User: The target is an SPP1 family predicted phage head-tail adaptor from bacteria.

Target sequence: MKSKKEVMKDLAAKPRRRIVIQKKTSKDENGNQLLDEWGNPDEQWNDWRIIWVERKELFGSEYYAAAQIGEEKTIKFKIRYVTFLEDLNTTDYRIIYKDKEIFDIKDTDSLNDDGMWFIIKAEKSGELDESNS

Starting minibinder: SEEKREEALRLIRELLPKYMERAWRVLDEGEENGTSRDRTVDQLWGVLQQFEDEVFDILEEKFGPNPVSALRKLLRQQ

A model of the two together, with the target as the first chain:
């Protein structure tokens, strides 16, 4: 009884932040091919998933190794493994952090901690256009 | 539509017993096997994410390729 209550407290207290994974799609809400103003095929980013992640900065030797090749801005998002994460790739998916920051996915690794964790390496590439402009 | 909204909510509610049972099994098996609290917490996190993934699959099926928007609309109407 107390043991389970303590586990639930730890789950609630775990520092996590929600991110949106956007998926590039060529179809609108009705499943029809998106077209630009000239009738040519088009694409858009759709909010595909909201997931909870732990944001991890690079530290120590990892930071300095990345800095030597200009990748010190890389952020790691640690997520509990779920099957849909295997669909992620660097061209058709991106991450929106804090509803504002765009992160491009650079690499994924599903074998952290006995393969029960998924690591997304990403780098900030921009911000969403200001909604109030 | 209201019909799609009610059907989506019904399907989501039908998932709850399944994932509640999985969460309880994680807790029970963690005590039986001597799993650390941190590892048990991580396993519970996995159960929640799997539940959320199924919810988004339902929303994508019913409302199209923007299931996060559909979820926000559903929560706003509560």
């Amino acid at each position: 009884m107390k043991s389970k209550k303590e586990v639930m407290k730890d789950l609630a207290a775990k520092p996590r932040r929600r991110i949106v994974i956007q998926k590039k799609t060529s179809k609108d809400e009705n499943g029809n091919q998106l077209l630009d103003e000239w009738g040519n095929p088009d694409e858009q980013w759709n909010d595909w998933r909201i997931i909870w992640v732990e944001r991890k900065e690079l530290f120590g030797s990892e930071y300095y190794a990345a800095a030597q090749i200009g990748e010190e801005k890389t952020i790691k998002f640690k997520i509990r493994y779920v099957t849909f994460l295997e669909d992620l790739n660097t061209t058709d998916y991106r991450i929106i952090y804090k509803d504002k920051e765009i992160f491009d996915i650079k690499d994924t690794d599903s074998l952290n901690d006995d393969g029960m964790w998924f690591i997304i390496k990403a780098e900030k590439s921009g911000e969403l256009d200001e909604s109030n402009s | 539509s209201e019909e799609k909204r009610e059907e989506a909510l019904r399907l989501i509610r039908e998932l709850l017993p399944k994932y509640m049972e999985r969460a309880w099994r994680v807790l029970d098996e963690g005590e039986e096997n001597g799993t650390s609290r941190d590892r048990t917490v991580d396993q519970l996190w996995g159960v929640l994410q799997q539940f959320e993934d199924e919810v988004f699959d339902i929303l994508e099926e019913k409302f199209g390729p923007n299931p996060v928007s559909a979820l926000r609309k559903l929560l706003r109407q509560q």

All structures, and all verdicts on whether binding rises, falls or holds, are computed rather than measured.

What does binder mutation F63->R do in the first round?

Advisor: F63, on the binder's helix 2, only grazes target E29. The predicted effect is strongly negative. No reliable bound arrangement emerges, which so slight a contact hardly explains. The ring may instead support the binder's own fold.

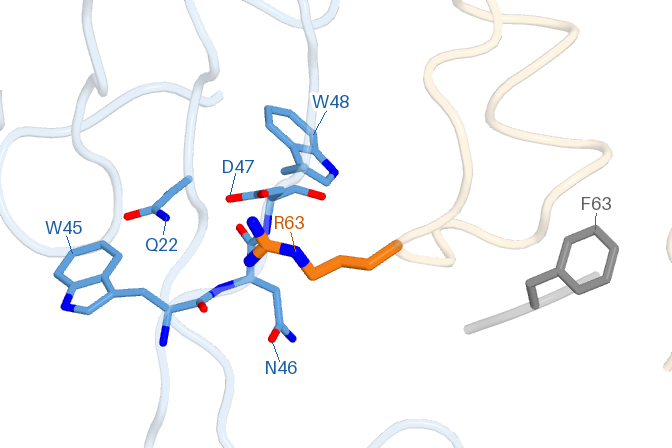
F63->R overlaid on the earlier pose near target N46, D47 and W48, with the old side chain gray, the new one orange and target residues blue. Only one of the repeated predictions is pictured each time, with dashes for its possible hydrogen bonds; the discussion ignores those that don't recur across predictions.

User: What about E31->Y with E52->K?

Advisor: E31, on helix 1, rests against target K4, while E52, on helix 2, skims target I50 and W52. Computed binding goes down. The binder's placement becomes uncertain, possibly because losing two acids and adding a lysine suits this largely basic surface poorly.

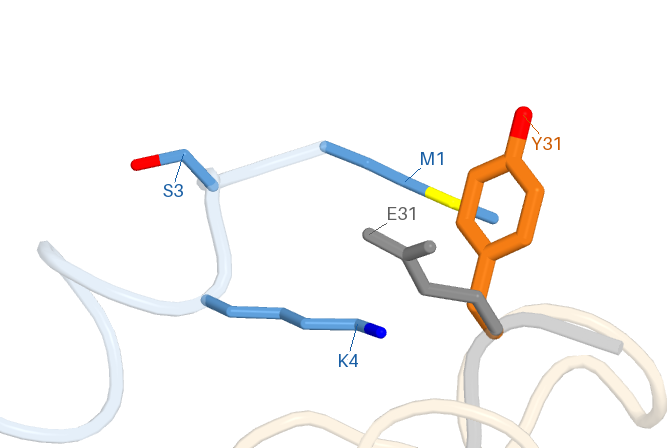
E31->Y beside target M1, S3 and K4.

User: And D42->M with V68->A?

Advisor: D42, on helix 2, forms a salt bridge with target K14, hydrogen-bonds through backbone to target R80 and touches target W117. V68, on helix 3, lies along target D47 to I50, pairing backbones with D47. The modelled interface deteriorates severely. No dependable complex remains. Losing the charge pair or the valine's bulk could each be responsible.

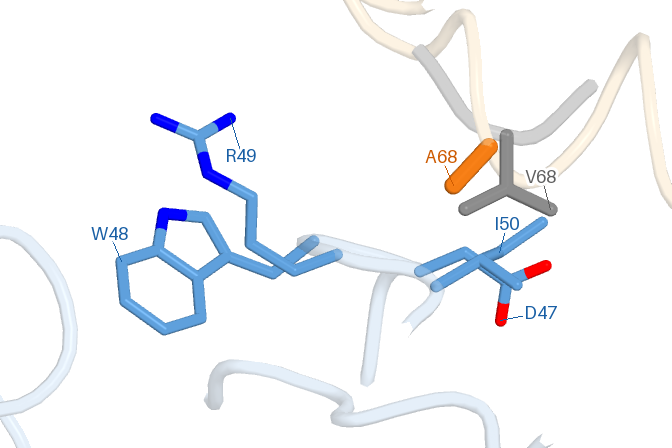
V68->A with target D47, W48, R49 and I50.

User: How do R37->K and L44->K fare together?

Advisor: Both are on helix 2. R37 bridges to target E6 and D10 and touches target V7, and L44 meets target L11. The pair is predicted to destabilize the complex greatly, leaving no trustworthy pose. Lysine keeps the charge at 37 but introduces one at a nonpolar contact at 44, making the latter a plausible, unproven culprit.

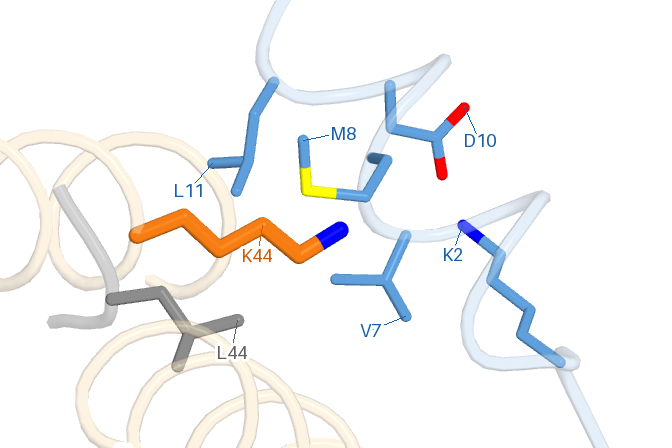
L44->K near target V7, M8, D10 and L11.

User: What happens with R39->I and Q49->L?

Advisor: On helix 2, R39 pairs with target D114, and Q49 hydrogen-bonds to the backbone of target R80. Computed binding drops sharply. The binder cannot be placed with confidence, perhaps because hydrocarbon side chains can make neither polar link.

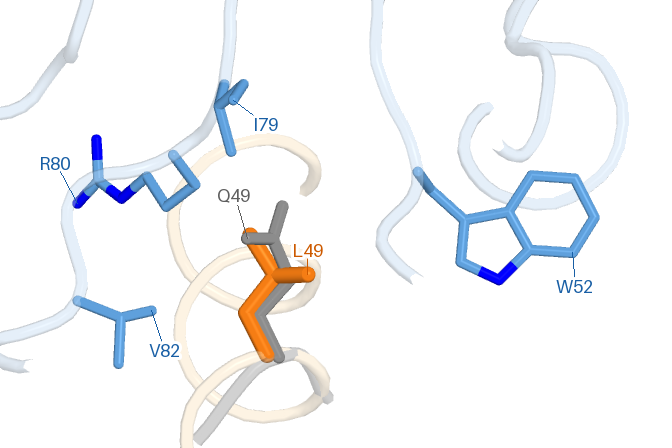
Q49->L superimposed on the earlier pose, with target W52, I79, R80 and V82.

User: And L44->F plus E60->R?

Advisor: L44 touches target L11, while E60, further along helix 2, hydrogen-bonds to target W48 and pairs with target R49. The predicted effect is negative. F44 still meets L11, but R60 puts a positive charge beside R49. The binder shifts, and its D53 also loses a salt bridge to R49, so repulsion is a likely contributor.

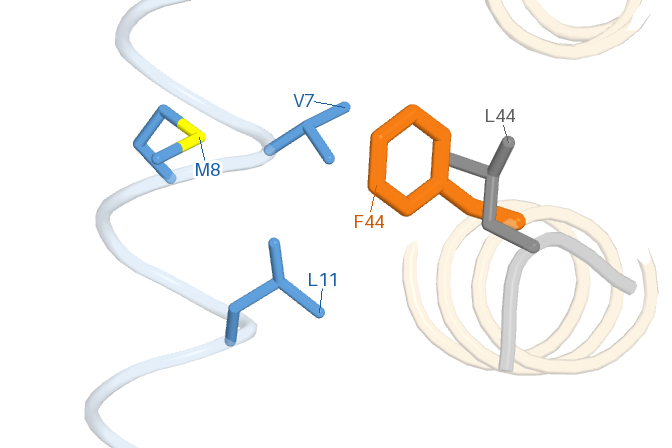
L44->F with target V7, M8 and L11.

User: What does T40->Q do alone?

Advisor: T40, early in helix 2, sits against target V7. The modelled interface improves, and this variant replaces the starting design as the incumbent. Q40 keeps the V7 contact, binder E31 gains a salt bridge with target K4, and binder Q49 reaches target I79, although binder P65 leaves target D28. The benefit may come from subtly better seating of the helices.

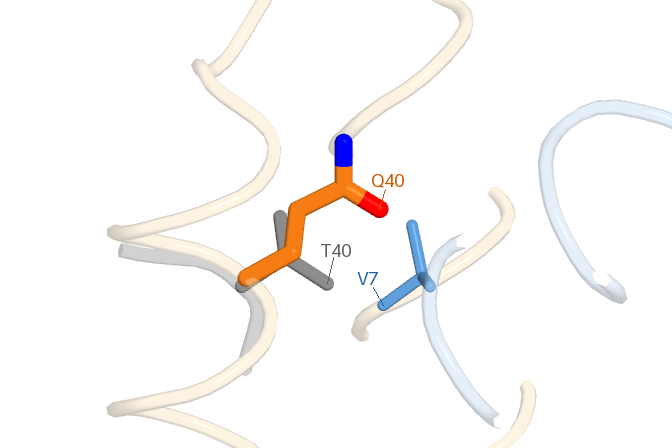
T40->Q beside target V7.

User: On that incumbent, what about L27->Y with F56->T?

Advisor: L27, on helix 1, nestles among target K4, V7 and M8. F56, on helix 2, covers target R49 and I50. Computed binding goes down steeply, and no credible pose results. Tyrosine may crowd the first patch while threonine underfills the second, but their effects cannot be separated.

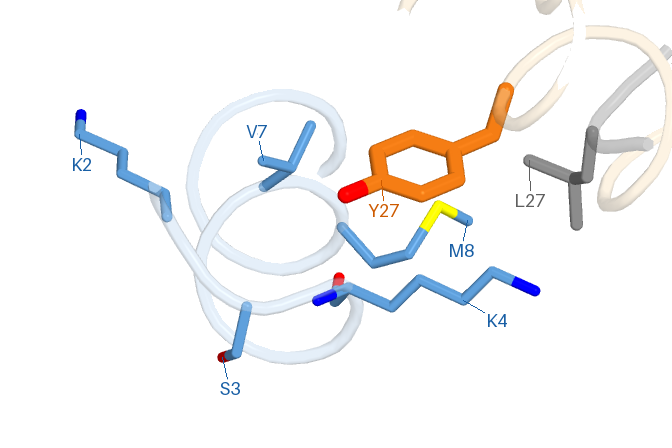
L27->Y near target K4, V7 and M8.

User: And E60->P?

Advisor: In the incumbent, E60 makes a salt bridge with target R49. The mutation is predicted to destabilize the complex severely. The bound geometry is unresolved. Proline removes the charge and lacks the backbone hydrogen a helix needs, so it probably distorts helix 2 as well.

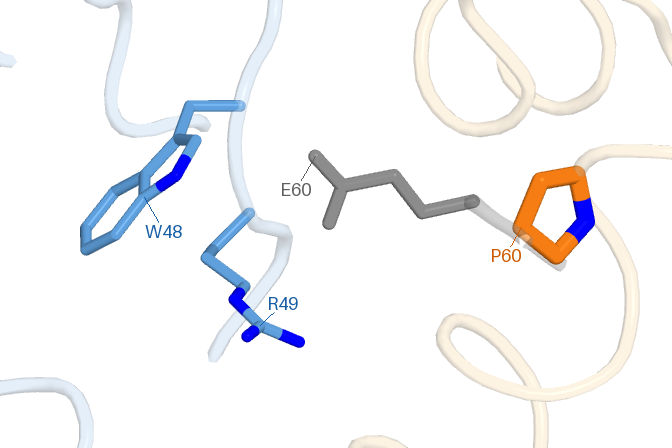
E60->P with target W48 and R49.

User: How about R37->S with Q40->V?

Advisor: R37 pairs with target E6 and D10, and both binder residues touch target V7. The modelled interface deteriorates. V40 retains V7, but S37 contacts target K2 in place of the acids, and binder D42 loses its hydrogen bond to target R80. The missing salt bridges seem the likeliest cost, though giving up Q40 may also matter.

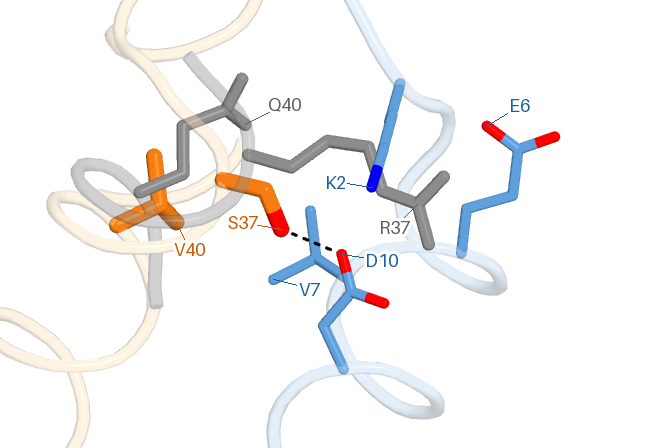
R37->S and Q40->V with target K2, E6, V7 and D10.

User: What comes of R72->Y?

Advisor: R72, on helix 3, forms a salt bridge with target D47. Computed binding goes up, so Y72 joins Q40 in the incumbent. The tyrosine only brushes target R18 and I50, while binder D42, W45 and Q50 gain packing against target R80, I79 and V82, respectively. Its own contacts explain little, suggesting an indirect benefit along helix 2.

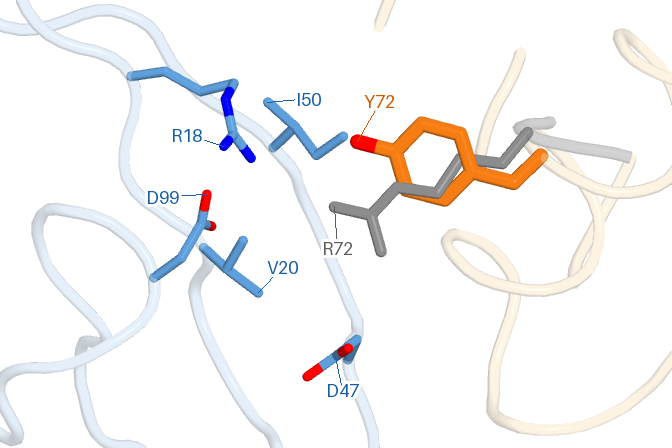
R72->Y near target R18, D47 and I50.

User: What about Q49->E on this incumbent?

Advisor: Q49 now lies against target I79 and V82. The predicted effect is strongly negative, with no reliable placement of the binder. Glutamate is nearly the same shape as glutamine, so the likely problem is burying a charge against nonpolar side chains, or losing the amide's hydrogen-bond donor.

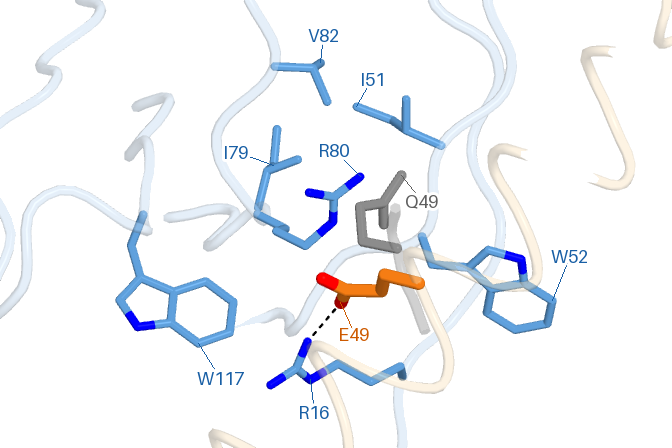
Q49->E among target W52, I79, R80 and V82.

User: And E60->Q?

Advisor: Here E60 hydrogen-bonds to target W48 and pairs with target R49. The modelled interface deteriorates greatly. Q60 merely grazes target D47, and the binder moves, its D42 trading target K14 for R16. Glutamine suits a helix and is similar in size, so this result, alongside those for arginine and proline, points to a need for negative charge.

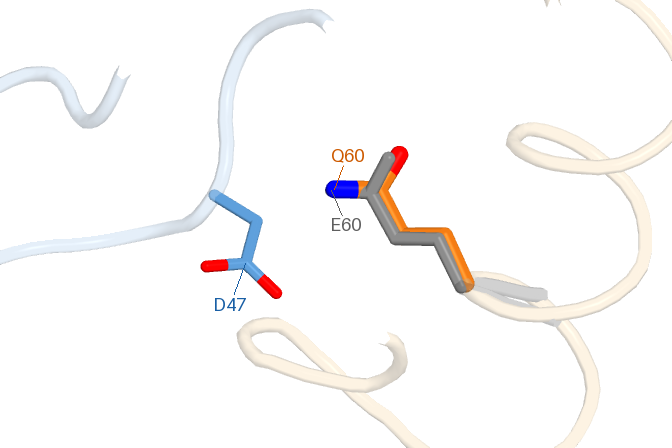
E60->Q near target D47, with the old binder overlaid on the new pose.

User: What does F63->Q do?

Advisor: F63 has just a glancing contact with target E29. Computed binding falls a long way. As with arginine, no convincing pose emerges. Target contacts explain neither result, but both polar replacements fit the idea that the phenyl ring helps hold the binder in shape.

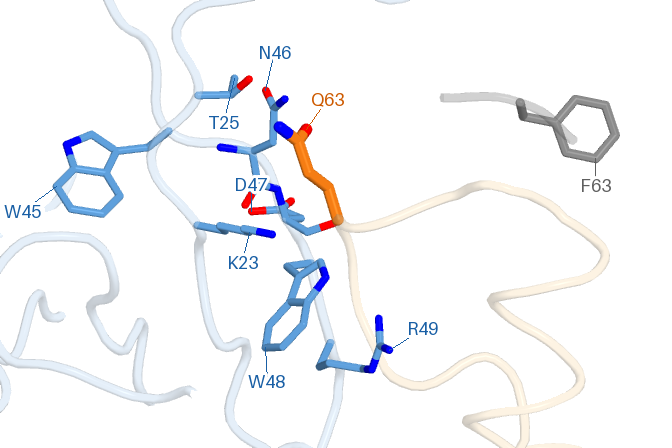
F63->Q placed on the earlier pose near target K23, N46, D47 and W48.

User: How does L27->Q fare?

Advisor: L27 leans on target K4 and V7. This is predicted to destabilize the complex substantially. Q27 has no lasting target contact, the pose shifts, and binder W24, D28 and E31 lose interactions with target K4 or S3. Leucine's nonpolar bulk probably seats helix 1 so that its neighbours can engage.

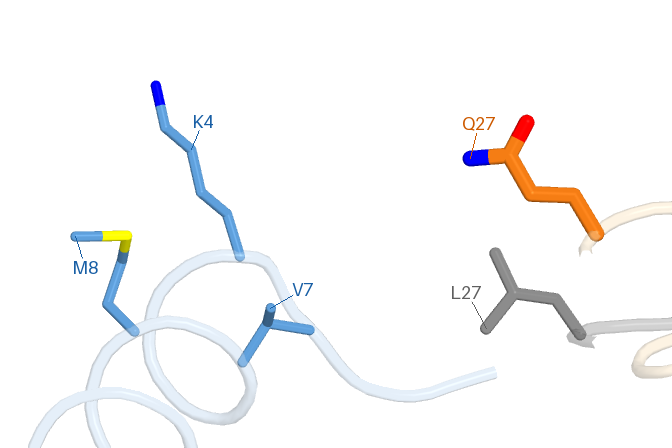
L27->Q beside target K4, V7 and M8.

User: And F56->L?

Advisor: F56 presses against target R49 and I50. The predicted effect is negative. L56 touches both, yet binder D42 loses target K14 and R80 and pairs with target R16 instead. The broad ring may position helix 2 better than a smaller side chain, consistent with the round containing threonine.

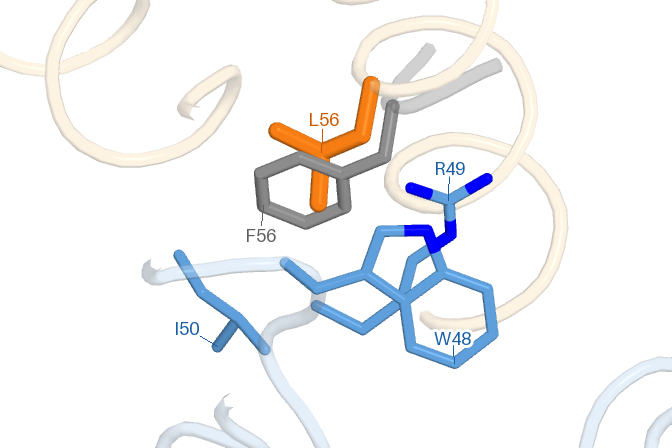
F56->L with target W48, R49 and I50.

User: What about Q49->D?

Advisor: Q49 contacts target I79 and V82. Computed binding goes down sharply, and the binder's position is left in doubt. Like glutamate, aspartate brings a charge to a nonpolar patch and cannot donate a hydrogen bond, which probably explains their shared outcome.

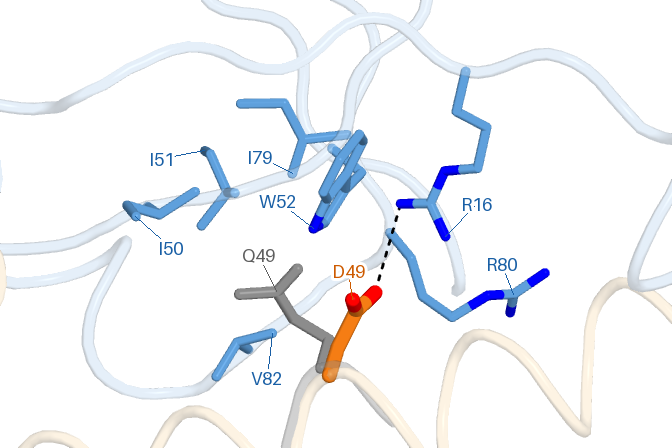
Q49->D among target W52, I79, R80 and V82.

User: And L48->E together with D53->N?

Advisor: Both are on helix 2. L48 has no consistent target partner, while D53 pairs with target R49 and touches target V82 and F84. The mutations are predicted to stabilize the complex, and both enter the incumbent. E48 forms a salt bridge with target R16. N53 keeps the packing and hydrogen-bonds to target R49 and T83. These links apparently outweigh some packing lost by binder R37 and W45, though neither mutation can be credited alone.

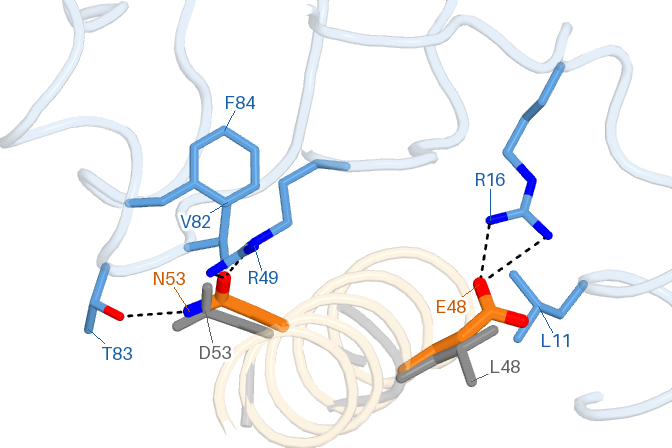
L48->E and D53->N with target R16, R49, V82, T83 and F84.

User: Which design is best overall, and what does this target want?

Advisor: The best carries T40->Q, L48->E, D53->N and R72->Y. Its predicted binding is far better than the starting design's, and its interface is modelled with confidence.

Final sequence: SEEKREEALRLIRELLPKYMERAWRVLDEGEENGTSRDRQVDQLWGVEQQFENEVFDILEEKFGPNPVSALYKLLRQQ

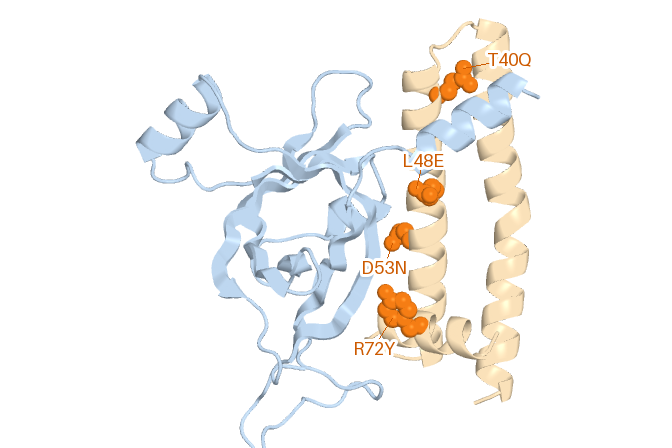
The whole final complex, with the target pale blue, the binder pale orange and side chains changed from the start as orange spheres.

The predictions favor nonpolar contacts flanked by matched charges. On helix 1, that means leucine at 27 against target K4 and V7, with W24, D28 and E31 also engaging that lysine.

Helix 2 carries most of the interface. Binder V41 meets target V7 and L11, and binder W45 lies among target K14, R16, W52 and W117, though neither position is varied here. Binder R37 faces target E6 and D10, while binder R39, D42 and E48 pair with target D114, K14 and R16, respectively, and binder N53 bonds to target R49 and T83. These preferences rest on paired mutations, as does valine at 68 on helix 3.

Single mutations give firmer guidance, favoring glutamine at binder positions 40 and 49, phenylalanine at 56 and 63, glutamate at 60 beside target R49, and tyrosine at 72. Positions 63 and 72 matter despite scant target contact. The predictions argue against an acid at 49, losing the acid at 60, shrinking 56, and polar replacements at 27 or 63.